# Mutations at the interface between a nanobody and a Pseudomonas DUF3077 protein

## The starting design

The starting design is a 115-residue nanobody (VHH) modelled against a largely helical surface of its target, a DUF3077 domain-containing protein from Pseudomonas. All structures and effects on binding described here are computed, not measured.

Target sequence: MTNPTPHQTQGQTTFAPCGPTATPLFTVNPDIPLVDALAHSSNLQLVANQLMTDAAMGDDGPHLAWAAAYLGEMAQAIVHDLTIPLAHNNVA

Starting nanobody: QVQLQESGGGLVQAGGSLRLSCAVSGITVSDDLNYWYRQAPGKQRELVAIIAPFAQAGYADSAKGRFTISRDNTKNTVYLQMDNLKPEDTAVYYCNAHTPPDEYWGQGTQVTVSS

In silico complex, binder last:
């Protein structure tokens, strides 16, 4: 009897669409443990929120705000990929 | 053609509330930076709030705790909820969409806060 496998990233979420076909540039890598992936997502969100606070203070707002958006997209993609059911559990 | 149309301004007593709307066509608000700026007579235009894709909103110090920027992606509309209004909030309020390499502005809506 083996212990249950910890939940992991599934490697199915893509992001950063580019070009006329909106082809995504990046995919979340599979097999990253939940705790490690969530910790990284939490750090990305923390930094993005600090960048939005700084952007609202006015000196170089668009650069800071777009940086926050890119980090936030990464953070959201990680969380999304963790919520996809495990491929073994999705019987086709 | 990209269009930004502000509405919801008007005259309000100090301590009151208003909600501004910025209806956007020609671009998708969920893909943009969206700003609210304001300009009082004789003053420089100043930033009030920013909303960006995938990130929490940001606020100028004068707006923190009183104003809330939000968007409704199904209506392609950006909002500014303004609570506890003060006479110094009197200004023309402009919405802005920044979607590189372009930047778009609305025509503005007047907000007047009386004592």
């Amino acid at each position: 009897m083996t212990n249950p496998t910890p939940h992991q990233t599934q490697g199915q979420t893509t992001f950063a669409p580019c070009g006329p076909t909106a082809t995504p540039l990046f995919t979340v890598n599979p097999d990253i443990p939940l705790v490690d992936a969530l910790a990284h997502s939490s750090n990305l969100q923390l930094v993005a929120n600090q960048l939005m606070t700084d952007a609202a203070m006015g000196d170089d707002g668009p650069h800071l705000a777009w940086a926050a958006a890119y980090l936030g997209e990464m953070a959201q993609a990680i969380v999304h990929d963790l919520t996809i059911p495990l491929a073994h559990n999705n019987v086709a | 053609q990209v269009q930004l149309q502000e509405s919801g301004g008007g005259l309000v007593q100090a301590g009151g509330s208003l909600r501004l709307s910025c209806a956007v066509s020609g671009i998708t608000v969920s893909d943009d930076l969206n700003y609210w700026y304001r300009q009082a007579p004789g003053k420089q235009r100043e930033l009030v709030a920013i909303i960006a894709p995938f990130a929490q909103a940001g606020y100028a110090d004068s707006a923190k705790g009183r104003f809330t920027i939000s968007r409704d992606n199904t209506k392609n509309t950006v909002y500014l909820q303004m609570d506890n209004l003060k006479p110094e909030d009197t200004a023309v309020y402009y919405c802005n969409a920044h979607t590189p390499p372009d930047e778009y502005w609305g025509q503005g809506t007047q907000v007047t806060v009386s004592s």

Residues are numbered sequentially along each chain, without an antibody numbering scheme.

CDR2 supplies much of the interface. Its I50 lies against target M52, A55 and A56, its A52 against target M52, and its A55 against target M52 and A68. In the same loop, P53 meets target A69, F54 covers target G72, E73 and Q76, and Q56 reaches target N49. Framework L47 rests on target A56, and L33 of CDR1 on target P62, A65 and W66. In CDR3, H98 contacts target P62 and hydrogen-bonds to target W66, which P100 also touches.

Each round mutates the template, meaning the best design so far, and is compared with it. Mutations always refer to the nanobody.

## CDR2 and the CDR3 histidine

Round 1. Introducing A57→P, G58→A and H98→R is predicted to lower binding sharply. The variant cannot be placed reliably on the target. In the template, CDR2 residues 57 and 58 only graze target M52, with 58 also near target A56. Arginine is longer and more readily charged than histidine and may fit poorly between target P62 and W66, but the three effects cannot be separated. The template is kept.

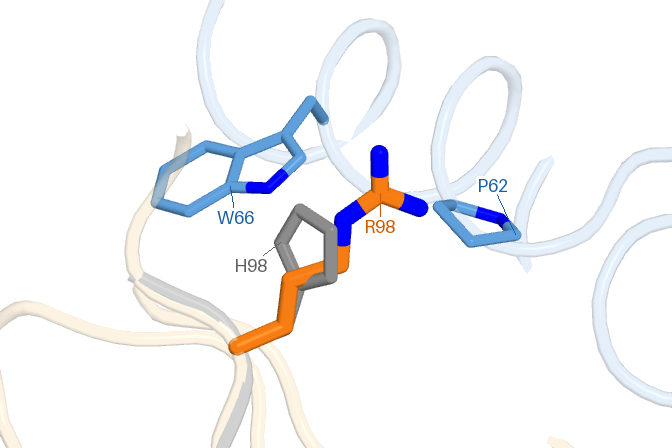
H98→R laid onto the template's pose near target P62 and W66, with the old side chain gray, the new one orange and target residues blue. In every panel, a dashed line is a polar contact in that particular model; the text goes by what most predictions agree on, which may be fewer bonds.

Round 2. The point to note about Y59→F is that it leaves the predicted interaction essentially unchanged. Either ring at this CDR2 position only brushes target A56, so the hydroxyl appears to contribute little. The mutation is not adopted.

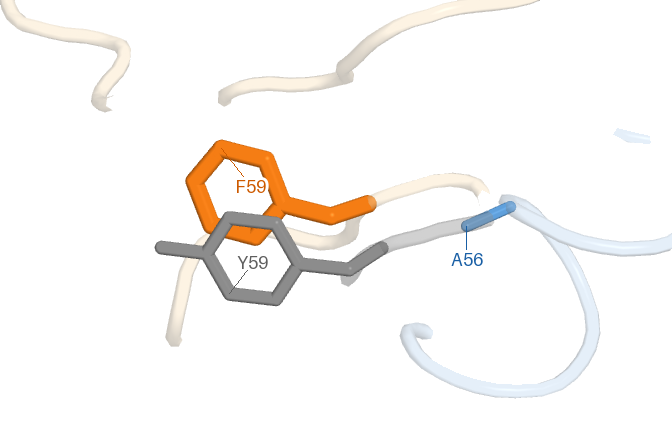
Y59→F beside target A56.

## The CDR2 tip and the central hydrophobic patch

Round 3. Adding F54→E to the binder should make binding much weaker. No dependable binding mode remains. Phenylalanine lays a flat ring over target G72, where the absence of a side chain exposes the helix, and against target E73 and Q76. Glutamate gives up that surface and would bring negative charge close to E73, either of which could explain the loss. F54 stays.

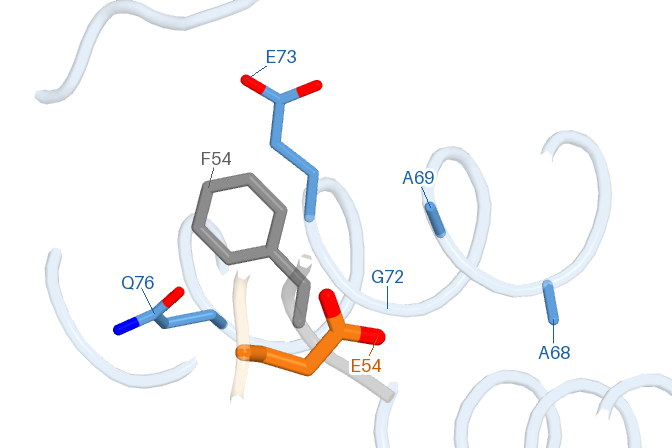
F54→E with target A68, A69, G72, E73 and Q76.

Round 4. For the variant with F54→L and A55→Q, predicted affinity falls steeply. Its position on the target is uncertain. Leucine is hydrophobic but lacks the ring's flat face, while glutamine puts a long polar group where alanine meets the nonpolar target M52 and A68. Either could be responsible, and both are discarded.

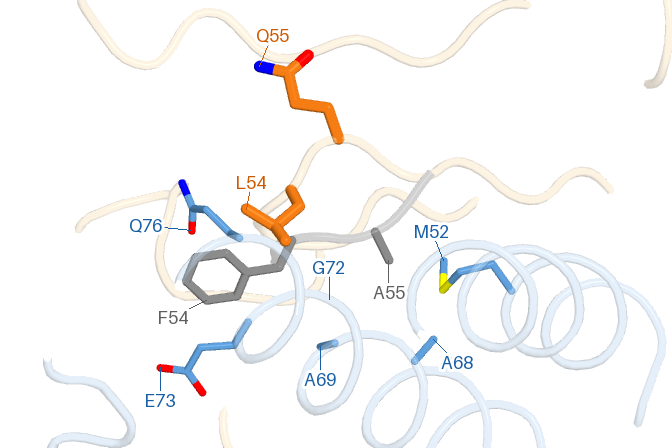
F54→L and A55→Q with target M52, A68, A69, G72, E73 and Q76.

Round 5. The verdict on L33→M with I50→R is a strongly detrimental effect on modelled binding. No credible complex emerges. Methionine keeps position 33 hydrophobic, whereas arginine brings a charge to the patch of target M52, A55 and A56, which offers no counter-charge. Arginine is therefore the likelier cause, though it is not tested alone. The template stands.

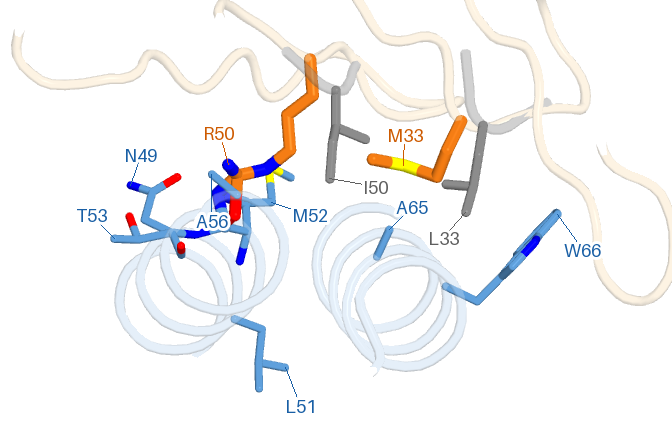
I50→R and L33→M with target N49, L51, M52, T53, A56, A65 and W66.

Round 6. Introducing F54→Y and A57→P is expected to lower binding. Tyrosine still covers target G72, E73 and Q76, and proline skims target M52 as alanine does. The added hydroxyl or the stiffer backbone may carry a cost, but the contacts do not show one. The pair is dropped.

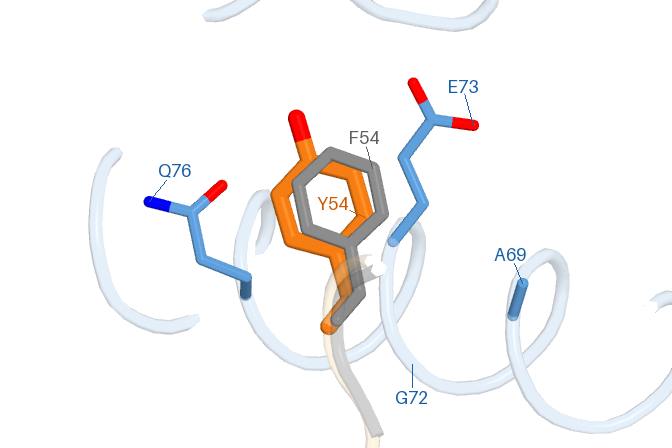
F54→Y with target A69, G72, E73 and Q76.

Round 7. What matters about L33→I, P53→L and A55→L is that together they greatly weaken the predicted interaction. The model finds no trustworthy placement. The original residues fit against target P62, A65 and W66 (position 33), A69 (position 53), and M52 and A68 (position 55). All replacements are nonpolar, which points to altered shape, added bulk or the loss of proline's backbone constraint. None is retained.

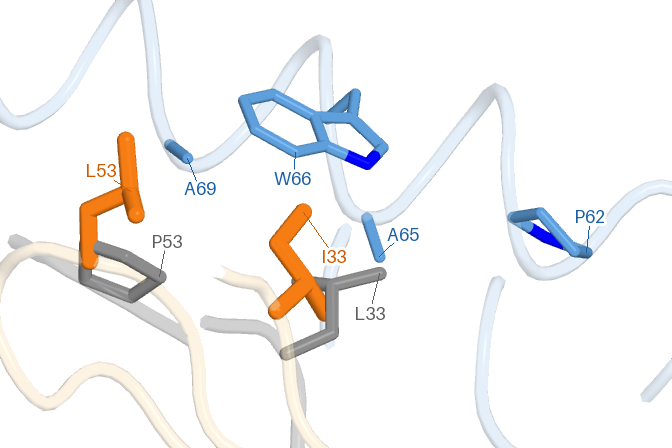
L33→I and P53→L with target P62, A65, W66 and A69.

Round 8. Adding A55→V and A57→P should make binding tighter. Valine keeps the contacts with target M52 and A68 and also reaches target A48, suggesting that it fills a small nonpolar space. Proline remains marginal to target M52, although it could contribute by shaping the loop. The gain comes despite looser contacts of binder A52, P53 and Q56 with target M52, A69 and N49, respectively.

This variant becomes the template. Since proline is acceptable here, suspicion for the losses in rounds 1 and 6 shifts toward the accompanying mutations.

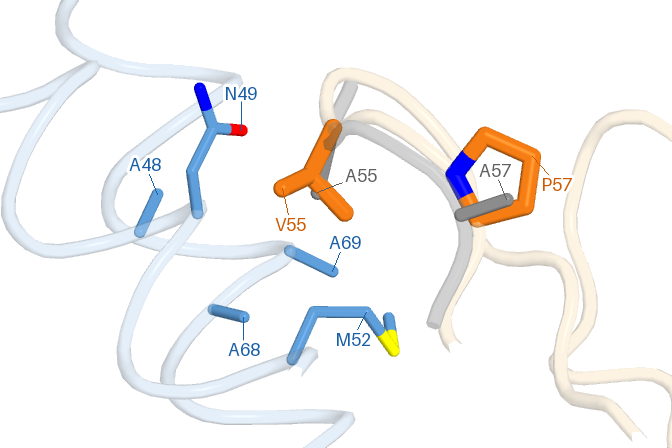
A55→V and A57→P with target A48, N49, M52, A68 and A69.

## CDR1 and the flanks of CDR2

Round 9. With D31→G and P53→V, computed affinity falls relative to the template. CDR1 position 31 stays at the fringe of target W66, while position 53 loses its faint contact with target A69. New contacts of binder I50, Q56 and H98 with target A65, N49 and W66, respectively, do not compensate. Both mutations free the backbone, so less ordered loops are a possible explanation. Neither is kept.

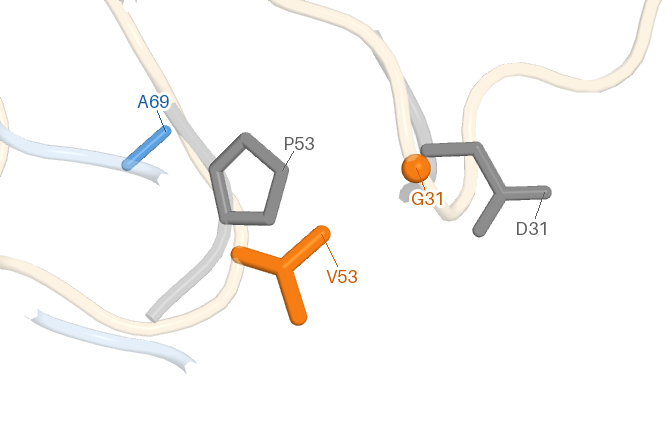
D31→G and P53→V with target A69.

Round 10. L33→Y with G58→L is judged highly detrimental to predicted binding. The variant has no well-defined position on the target. Tyrosine may be too large for leucine's place against target P62, A65 and W66, and leucine at 58 may crowd target M52 and A56, which glycine only grazes. The template is unchanged.

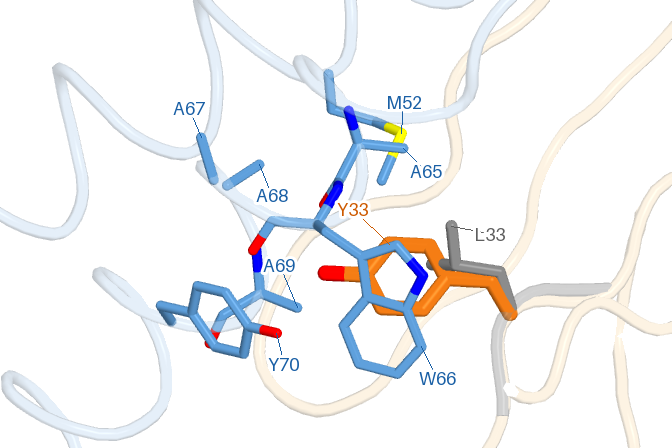
L33→Y laid onto the template's pose, with target M52, A65, W66, A67, A68, A69 and Y70.

Round 11. Introducing Y35→I, A52→P and P100→Y is predicted to leave binding about where it is. Proline at 52 settles against target M52 and A65, which alanine only skims. Isoleucine at 35 keeps a faint contact with target P62 but not A65, and tyrosine at 100 rests on target W66 as proline does.

Elsewhere, binder I50 trades target A55 for A65, binder P53 gains target W66, and binder V55 loses target A48. These shifts may cancel out, and the mutations are not carried forward.

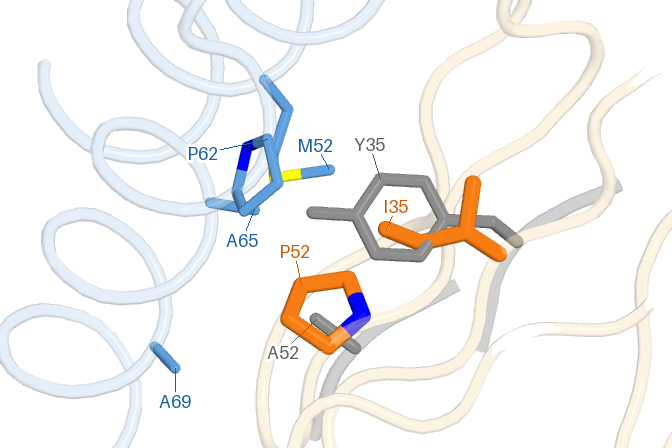
A52→P and Y35→I with target M52, P62, A65 and A69.

Round 12. The main point about Q56→N, G58→A and P100→Q is that they strengthen the modelled interaction. The shorter asparagine sits against target N49, which glutamine only brushes in the template. Alanine's methyl group meets target M52, and binder A52 regains its own contact there. Glutamine at 100 stays on target W66 and adds a hydrogen bond to target Y70, which proline's side chain cannot make.

Each change is plausible as a contributor, and none is isolated. All three enter the template.

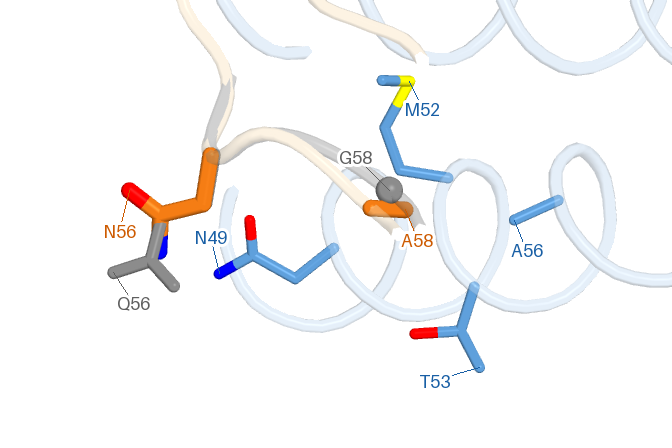
G58→A and Q56→N with target N49, M52, T53 and A56.

Round 13. Adding A52→I should make binding far weaker. Alanine contacts target M52, whereas isoleucine also reaches target A65, A68 and A69. The wider contact probably reflects crowding: the site appears to accept alanine or the compact proline of round 11, but not a larger branched side chain. A52 is kept.

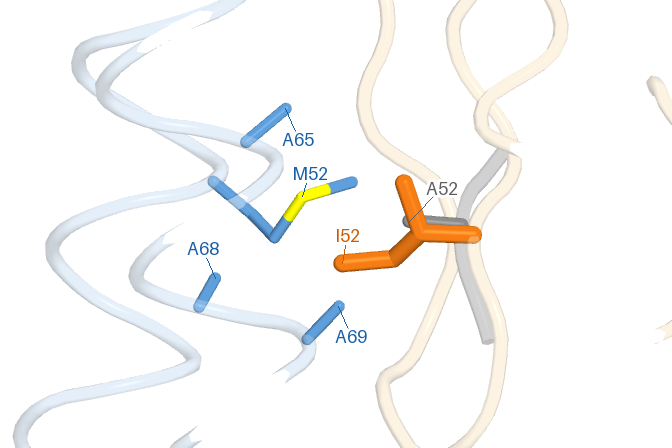
A52→I with target M52, A65, A68 and A69.

Round 14. For the variant with Y35→E, F54→W and Y59→S, predicted affinity drops. Tryptophan covers the same target G72, E73 and Q76, and serine remains peripheral to target A56. Glutamate at 35 keeps only the faint contact with target P62, losing those with G61 and A65. Binder I50 and A52 gain target A65, while binder V55 loses its contact with target N49.

A charge beside nonpolar surface or an oversized ring could be at fault, but the contacts do not settle this. The template stands.

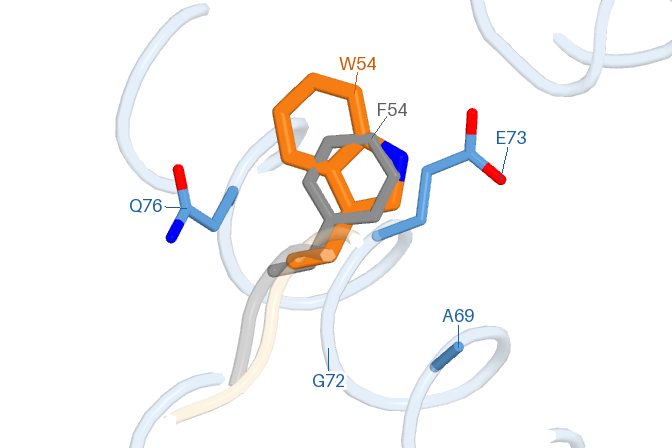
F54→W with target A69, G72, E73 and Q76.

## The central patch and CDR3

Round 15. The computed verdict on I50→M with H98→M is detrimental to binding. Methionine at 50 preserves the contacts with target M52, A55 and A56. At 98 it still meets target P62, but the hydrogen bond to target W66 disappears. That loss, or the greater flexibility of both side chains, may account for the decline. Neither mutation is adopted.

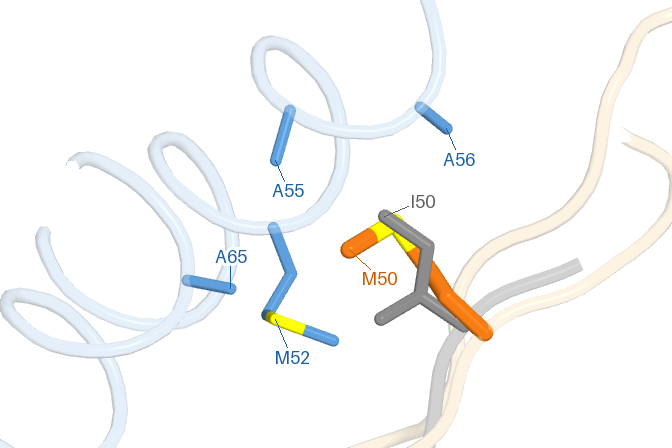
I50→M with target M52, A55, A56 and A65.

Round 16. Introducing P101→T is predicted to raise binding. Neither residue makes a persistent contact with the target, so the contacts do not explain the gain. Removing a proline may let CDR3 adopt a more suitable conformation. The mutation is kept.

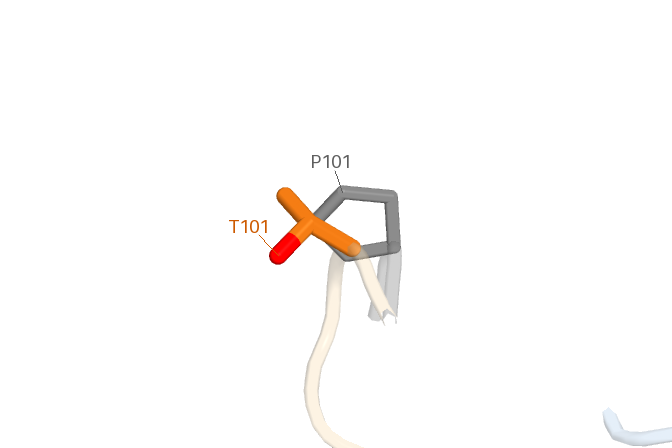
P101→T, with no target residue close enough to be drawn.

## The final design

The best design overall is that of round 16, which carries A55→V, Q56→N, A57→P, G58→A, P100→Q and P101→T. It is predicted to bind far better than the starting design, and its interface is modelled with confidence.

Final nanobody: QVQLQESGGGLVQAGGSLRLSCAVSGITVSDDLNYWYRQAPGKQRELVAIIAPFVNPAYADSAKGRFTISRDNTKNTVYLQMDNLKPEDTAVYYCNAHTQTDEYWGQGTQVTVSS

In this model, the backbone of binder N56 hydrogen-bonds to target N49. Binder H98 and Q100 still contact target P62 and W66, respectively, but their earlier hydrogen bonds are not evident and should be treated as uncertain.

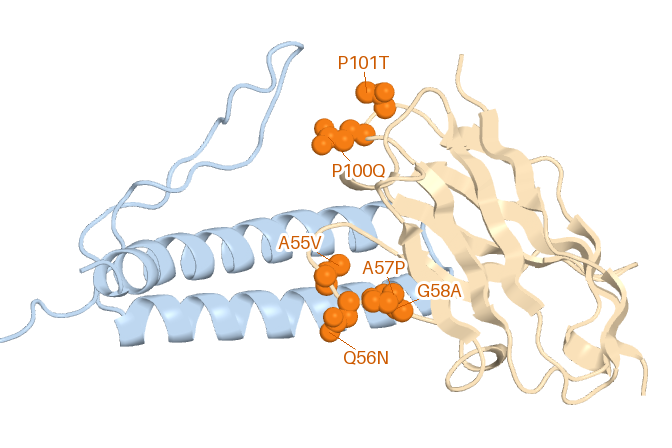
The final complex, with the target pale blue, the binder pale orange and side chains that differ from the start as orange spheres.

## What the target asks of a binder

The predictions favor closely fitted nonpolar side chains on the target's alanine-rich helices. Binder L47 and I50 cover the patch formed by target M52, A55 and A56, and binder L33 fits against target P62, A65 and W66. Around target M52, they favor small residues: alanine at binder positions 52 and 58, and valine at 55, which also reaches target A48, N49 and A68.

Phenylalanine is the preferred residue at binder position 54, over target G72, E73 and Q76. Every variant replacing it is predicted to bind less well, though only glutamate is tested alone. Toward the edges, the predictions favor uncharged polar residues, with binder N56 at target N49, H98 at P62 and Q100 at W66. Binder P57 and T101 belong to the favored design despite little or no contact.

The clearest things to avoid are negative charge at binder position 54 and branched bulk at 52. Evidence from combined mutations also argues against arginine at 50 or 98, long side chains at 55 or 58, and replacing L33 or P53. Touching more of this target does not by itself improve predicted binding, and each side chain appears to need the right size for its site.